The target is a DUF2442 domain-containing protein from Sulfobacillus.

Target sequence, possibly a single domain: MHPPTRRIQRVFPIYPTYLLLEFDTGEYRIADFSAEVERGGKLFEPLKQWAFFRQVQVDEDQISIVWPNGLDVDPGVLYVESKPITIRQLMES

Starting nanobody binder, numbered sequentially along the chain: QVQLQESGGGLVQAGGSLRLSCAASGSTSNIHQMGWYRQAPGKQRELVAAIKSDGRTRYANSVKGRFTISRDNAANTVYLQMNSLKPEDTAVYYCNVIYNYRRFRIDEYWGQGTQVTVSS

Folding the sequences together gives this model.
Amino acid sequence: MHPPTRRIQRVFPIYPTYLLLEFDTGEYRIADFSAEVERGGKLFEPLKQWAFFRQVQVDEDQISIVWPNGLDVDPGVLYVESKPITIRQLMES
Amino acid sequence: QVQLQESGGGLVQAGGSLRLSCAASGSTSNIHQMGWYRQAPGKQRELVAAIKSDGRTRYANSVKGRFTISRDNAANTVYLQMNSLKPEDTAVYYCNVIYNYRRFRIDEYWGQGTQVTVSS
Repeated sequence: MHPPTRRIQRVFPIYPTYLLLEFDTGEYRIADFSAEVERGGKLFEPLKQWAFFRQVQVDEDQISIVWPNGLDVDPGVLYVESKPITIRQLMES
Repeated sequence: QVQLQESGGGLVQAGGSLRLSCAASGSTSNIHQMGWYRQAPGKQRELVAAIKSDGRTRYANSVKGRFTISRDNAANTVYLQMNSLKPEDTAVYYCNVIYNYRRFRIDEYWGQGTQVTVSS
């Protein structure tokens, strides 16, 4: 079974290691990369630096996200592993 | 558990060509991506080119139009054709293999590297 195909329209990095993701359905979700960044690896290690983490971009050819070192994450994985944003969360800011 | 064997590096004059090869052996099922990174002395390791199992490719802007990545799925081998080489392409080139798992987990494996030196 494969995750549903989703397209990432926009990505907004949130300090220290979160992403706000806008999907093509208009849905917004928060992805938390804290555990993966702490675990490390050559591709994840630069993400410990906010200056690098915030350089994430949507890759229009792949309809996903990518960092400057070529690290990308499948949009289906981003969808199933992220959390939806609720109205309560927005009103409390 | 995958083993990576790079070959094809060497010394070449500017404007020349080289072809790098990287053969993967061991647990080669479900490889998500194979690719090439490079690292010059005192610099960060940077992406050169990557190819996914479905054939999609990605290139660093500095090599677009000059380098071509390709993959032989039956041989679990990735190739990097490097044309119009410049002295700034001088670096150690590392092959890598990436497995992508749920929960944003990515296992990455790296070769030992092969030196490419481009003389002026």

All structures and binding effects here are predicted by computation, and none was measured.

What happens with tyrosine in place of Phe104, glycine in place of Arg105 and tyrosine in place of Asp107, all in the binder's CDR3 loop? Phe104 packs against a target patch including Phe33, Val77 and Leu78. Arg105 lies near the target's like-charged Arg39, with which Asp107 forms a salt bridge. The mutant is predicted to be advantageous and becomes the incumbent, the design that further edits build on. Tyr107 packs against Arg39, while Tyr104 and Gly105 only graze the target. Relief of charge repulsion may contribute.

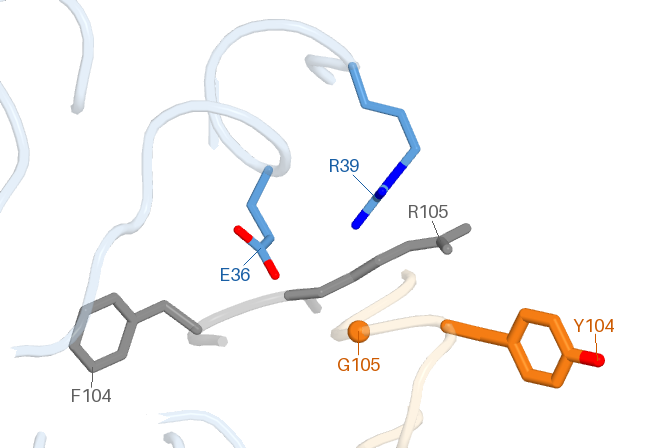
Tyrosine in place of Phe104 and glycine in place of Arg105 near target Glu36 and Arg39, with old side chains gray (overlaid on the new pose), new ones orange and target residues blue. Each close-up shows one of several predicted models, with close polar atoms joined by dashes; only those that persist from model to model count as bonds in the text.

How does the incumbent respond to arginine in place of Gln33 in CDR1 and glycine in place of Arg103 in CDR3? Gln33 hydrogen-bonds to the backbone of target Gly70, and Arg103 uses its own backbone to bond to target Glu81. Computed binding goes up sharply, and both edits are carried forward. Both bonds survive, and Arg33 adds a salt bridge to target Asp72, a plausible source of the gain.

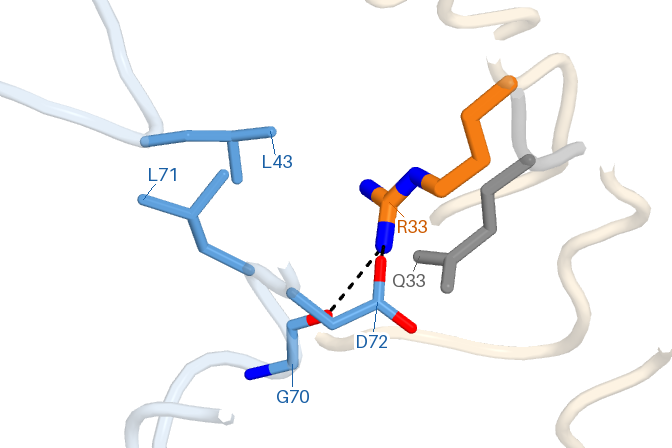
Arginine in place of Gln33, with target Gly70 and Asp72.

What about alanine in place of Tyr101 and leucine in place of Ile106? Tyr101 only brushes target Glu81. Ile106 packs against target Glu36, Phe44 and Val77, and its backbone bonds to Glu36 and Arg39. The pair is predicted to strengthen binding, making this the new incumbent. Leu106 keeps those contacts and reaches target Val73, perhaps because its shape fits the hydrophobic patch better. Ala101 remains peripheral, while binder His32 gains contacts with target Asp72 and Val73.

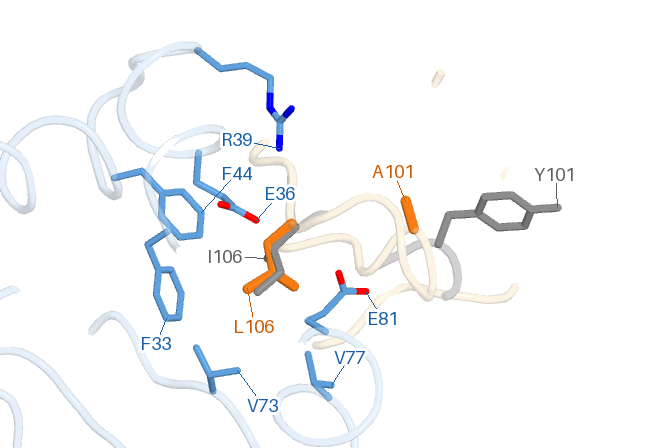
Leucine in place of Ile106 and alanine in place of Tyr101, with target Phe44, Val73, Val77 and Glu81.

What follows from tryptophan in place of Tyr104, alanine in place of Gly105 and methionine in place of Leu106? Tyr104 hardly touches the target, Gly105 makes a backbone bond to target Glu81, and Leu106 sits on the hydrophobic patch. Computed binding drops steeply, so the incumbent stays. Trp104 packs broadly around target Phe33 and Leu78, but the backbone bonds at 105 and 106 disappear. The added packing apparently cannot compensate.

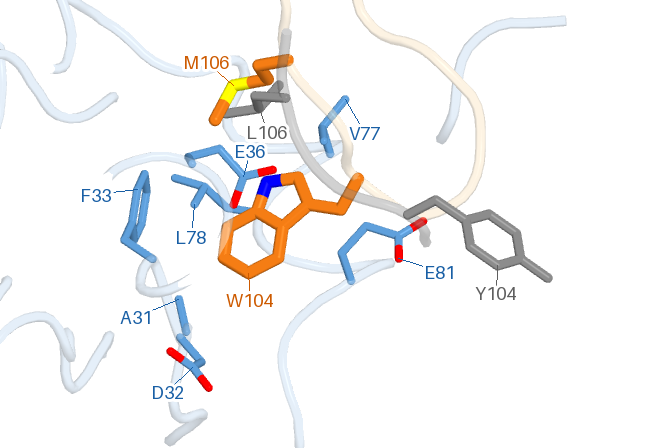
Methionine in place of Leu106 and tryptophan in place of Tyr104, with target Phe33, Val77 and Leu78.

How does the binder fare with threonine in place of Arg33 and, in CDR2, histidine in place of Thr57 and serine in place of Arg58? Arg33 pairs with target Asp72, Thr57's backbone bonds to target Gln62, and Arg58 bridges target Asp59 and Asp72. The mutant is predicted to be severely damaging and is dropped. No reliable bound arrangement emerges, possibly because the acidic patch loses its arginine partners.

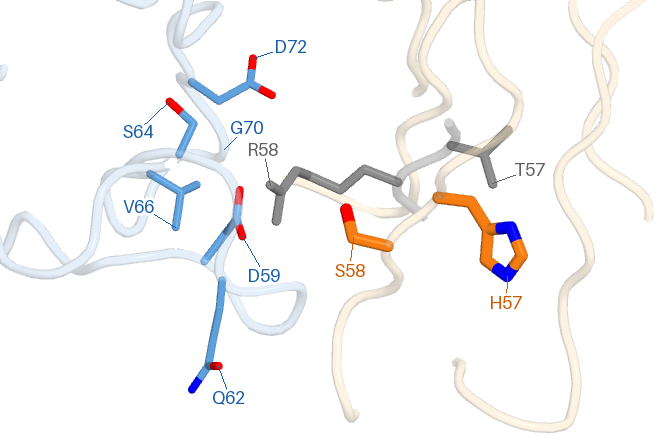
Serine in place of Arg58 and histidine in place of Thr57, with target Asp59, Gln62 and Asp72.

What comes of phenylalanine in place of Asn100, aspartate in place of Tyr104 and tyrosine in place of Gly105? Asn100 and Gly105 hydrogen-bond to target Glu81, which Tyr104 skims. These edits are predicted to weaken binding greatly and are not kept. Phe100 packs on target Val77, Val80 and Glu81, Tyr105 rests on target Glu36, and Asp104 makes little contact. Losing the bonds to Glu81 probably matters.

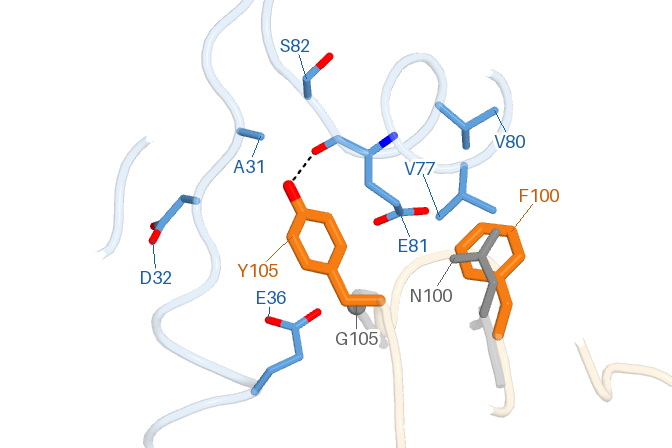
Tyrosine in place of Gly105 and phenylalanine in place of Asn100, with target Glu36, Val80 and Glu81.

What is the effect of valine in place of Arg33 and tyrosine in place of Leu106? The old residues engage target Asp72 and the patch around target Phe44, respectively. Computed binding falls far below the incumbent's, and the model cannot place the mutant with confidence. Valine cannot form a salt bridge, and tyrosine may crowd the patch.

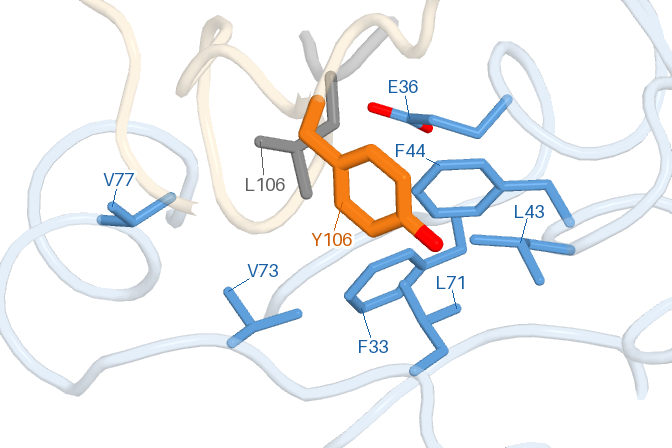
Tyrosine in place of Leu106, overlaid on the incumbent's pose, with target Phe44, Val73 and Val77.

And phenylalanine in place of Asp54 in CDR2, with proline in place of Leu106? Asp54 has no lasting target contact, whereas Leu106 binds through both side chain and backbone. The pair is predicted to be highly damaging and is discarded, its position on the target uncertain. Proline lacks an amide hydrogen and constrains the loop, which could disrupt bonding to target Glu36 and Arg39.

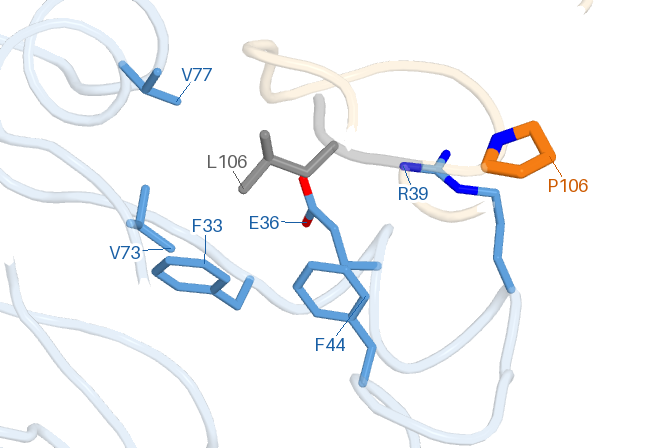
Proline in place of Leu106, overlaid on the incumbent's pose, with target Glu36, Arg39 and Phe44.

What do alanine in place of Gly103 and leucine in place of Tyr104 do? Gly103's backbone bonds to target Glu81, and Tyr104 makes only glancing contact. Computed binding goes down heavily, leaving the incumbent standing. Leu104 gains a backbone bond to target Arg39, but Ala103 loses the one to Glu81, and binder His32 and Ile98 lose contacts too. The loop may settle differently, though the size of the loss is hard to explain.

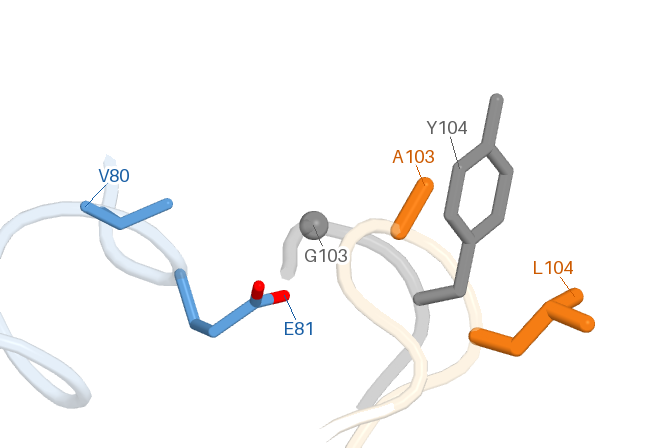
Leucine in place of Tyr104 and alanine in place of Gly103, with target Val80 and Glu81.

What if the binder has tyrosine in place of Gly103 and phenylalanine in place of Leu106? Gly103 bonds to target Glu81, and Leu106 packs against target Phe44, Val73 and Val77. The mutant is predicted to weaken binding and is set aside. Both positions keep their backbone bonds and add packing, while binder Arg102 loses its bond to Glu81. The contacts do not clearly explain this result.

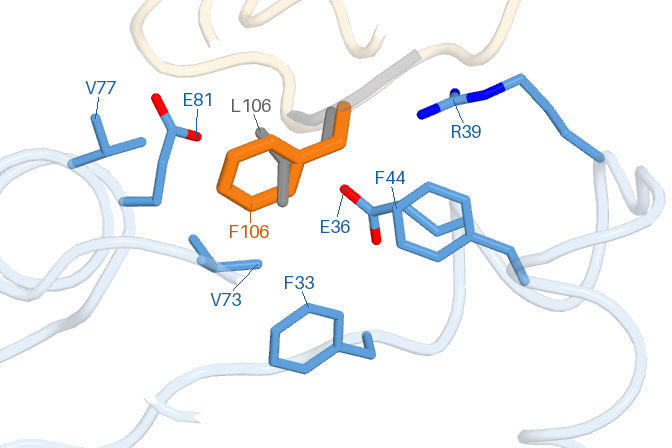
Phenylalanine in place of Leu106, with target Phe33, Phe44, Val73 and Val77.

Where do glutamine in place of Arg58 and alanine in place of Tyr107 lead? Arg58 pairs with target Asp59 and Asp72, while Tyr107 packs on and hydrogen-bonds to target Arg39. Computed binding plunges, and neither edit is kept. Gln58 bonds only to the backbone of target Gly70, and Ala107 loses touch. Binder Arg56 picks up Asp59, but that seems insufficient to replace the lost charge and aromatic packing.

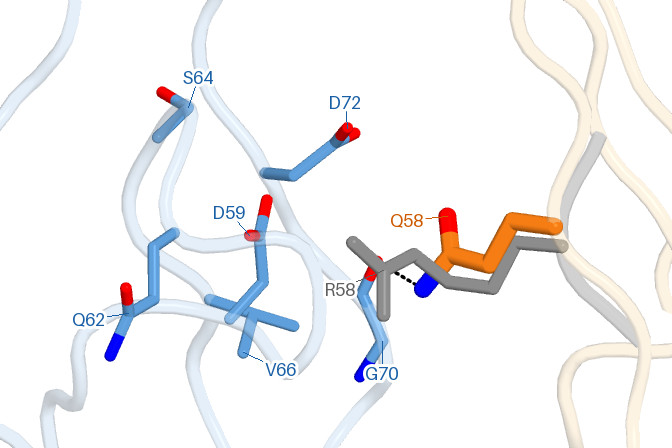
Glutamine in place of Arg58, with target Asp59, Gly70 and Asp72.

How about leucine in place of Lys52 in CDR2 and aspartate in place of Tyr107? Lys52 forms salt bridges with target Asp72 and Asp74, and Tyr107 lies against target Arg39. The pair is predicted to be very damaging, so the incumbent remains. Leu52 scarcely reaches Asp72, and Asp107 finds no stable partner. An uncharged, greasy side chain probably suits these carboxylates poorly.

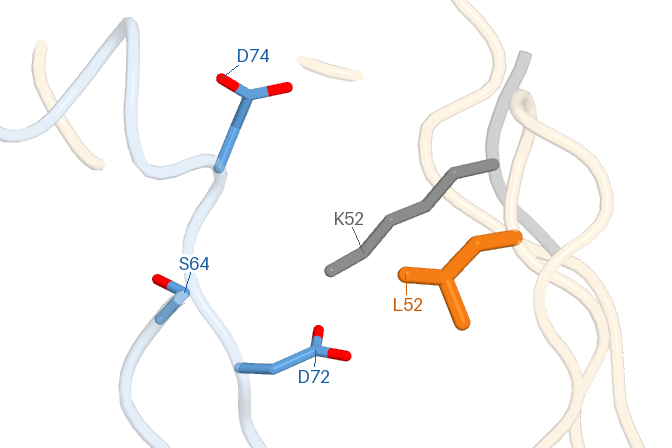
Leucine in place of Lys52, with target Asp72 and Asp74.

What results from isoleucine in place of Asn100, leucine in place of Gly105 and valine in place of Glu108? Asn100 and Gly105 bond to target Glu81, and Glu108 hydrogen-bonds to the backbone of target Lys42, Leu43 and Phe44. The edits are predicted to weaken binding drastically and are dropped. No dependable complex is modelled, perhaps because hydrophobic side chains cannot reproduce these polar contacts.

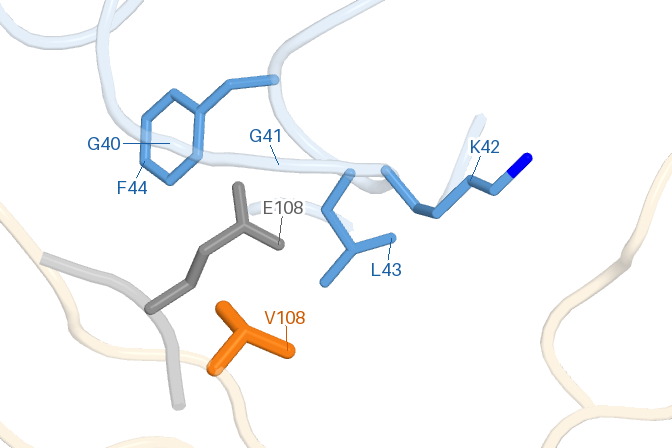
Valine in place of Glu108, with target Lys42, Leu43 and Phe44.

What changes with tyrosine in place of His32 in CDR1 and arginine in place of Gly105? His32 bonds to the backbone of target Asp72 and packs on target Val73, Asp74 and Val77, while Gly105 bonds to target Glu81. Computed binding goes down, and the incumbent holds. Tyr32 adds bonds to Asp74, and Arg105 pairs with target Glu36. However, binder positions 100, 102 and 105 lose their bonds to Glu81, which may outweigh those gains.

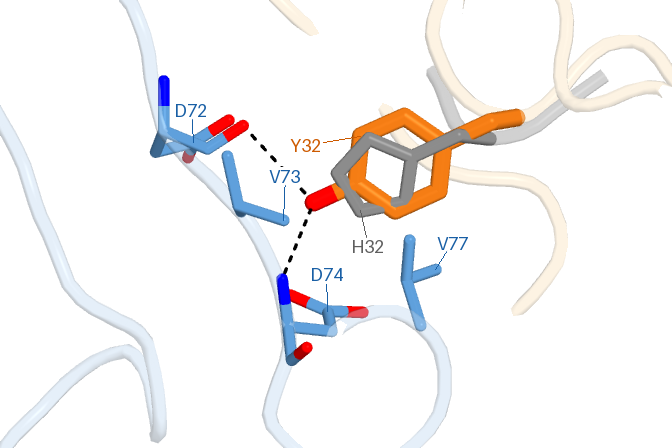
Tyrosine in place of His32, with target Asp72, Val73, Asp74 and Val77.

How do glutamate in place of Arg102 and aspartate in place of Tyr107 play out? Arg102's backbone bonds to target Glu81, and Tyr107 contacts target Arg39. The mutant is predicted to be damaging and is not adopted. The binder shifts, and Asp107 forms a salt bridge with Arg39, but Glu102 merely brushes target Glu36. Negative charge at 102 may be unwelcome near these glutamates.

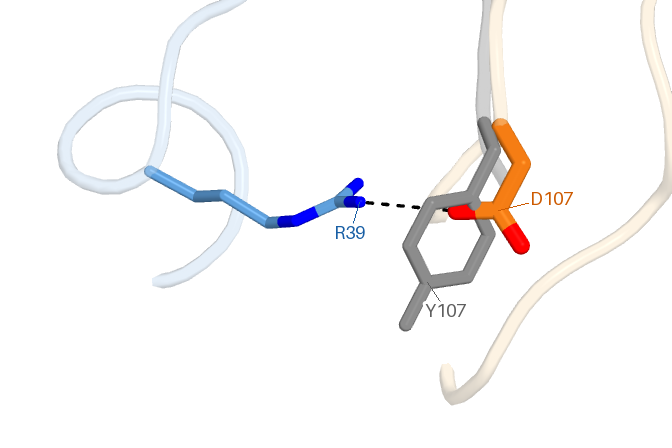
Aspartate in place of Tyr107 beside target Arg39, with the old binder overlaid on the new pose.

What happens with phenylalanine in place of Asp54, tyrosine in place of Arg58 and tryptophan in place of Ile98 in CDR3? Asp54 has no steady partner, Arg58 bridges target Asp59 and Asp72, and Ile98 packs on target Leu71. Computed binding goes down markedly, and the edits are discarded. The binder docks differently, with Phe54 around target Asp72 to Pro75, Trp98 on target Leu43 and Leu71, and Tyr58 out of contact. Losing Arg58's salt bridges may contribute.

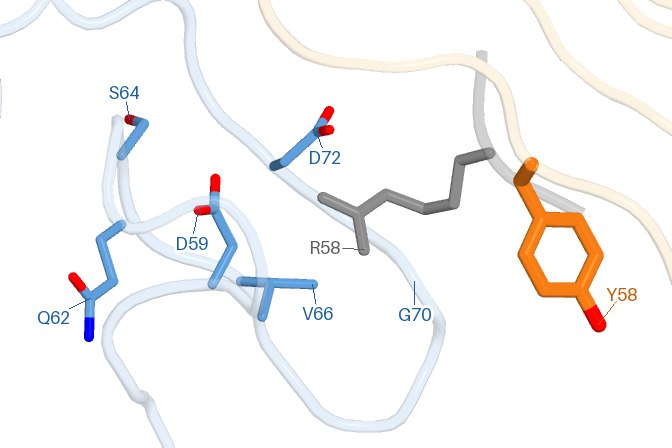
Tyrosine in place of Arg58, with target Asp59, Val66 and Asp72.

The best design overall is the third mutant, predicted to bind far better than the starting nanobody through a confidently modelled interface. It carries Arg33, Ala101, Gly103, Tyr104, Gly105, Leu106 and Tyr107.

Its sequence: QVQLQESGGGLVQAGGSLRLSCAASGSTSNIHRMGWYRQAPGKQRELVAAIKSDGRTRYANSVKGRFTISRDNAANTVYLQMNSLKPEDTAVYYCNVIYNARGYGLYEYWGQGTQVTVSS

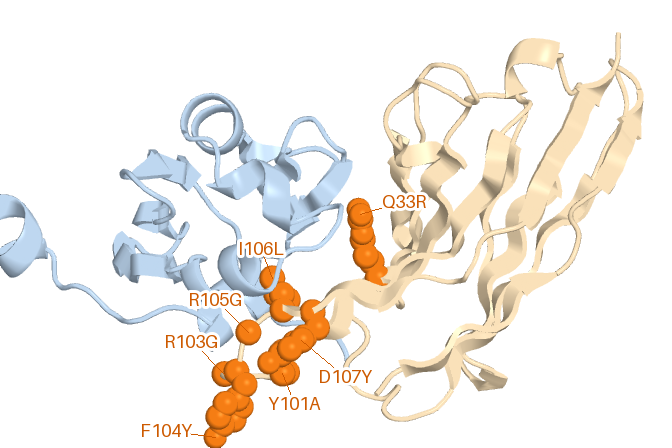
The final complex, with the target pale blue, the binder pale orange and side chains that differ from the start as orange spheres.

Because every mutant combines edits, preferences at single positions are inferences. The predictions favor positive side chains at binder positions 33, 52 and 58, facing target Asp59, Asp72 and Asp74, with His32 alongside. They favor leucine at 106 against target Phe44, Val73 and Val77, and tyrosine at 107 against target Arg39. Asn100 and the backbone of Arg102, Gly103 and Gly105 hold target Glu81. Glu108 bonds to the target backbone from Lys42 to Phe44, while framework Tyr37 and Trp110 pack on target Leu43.

The predictions argue against removing those positive charges, putting aromatics or proline at 106, enlarging the glycines, or trading CDR3 hydrogen bonds for extra packing.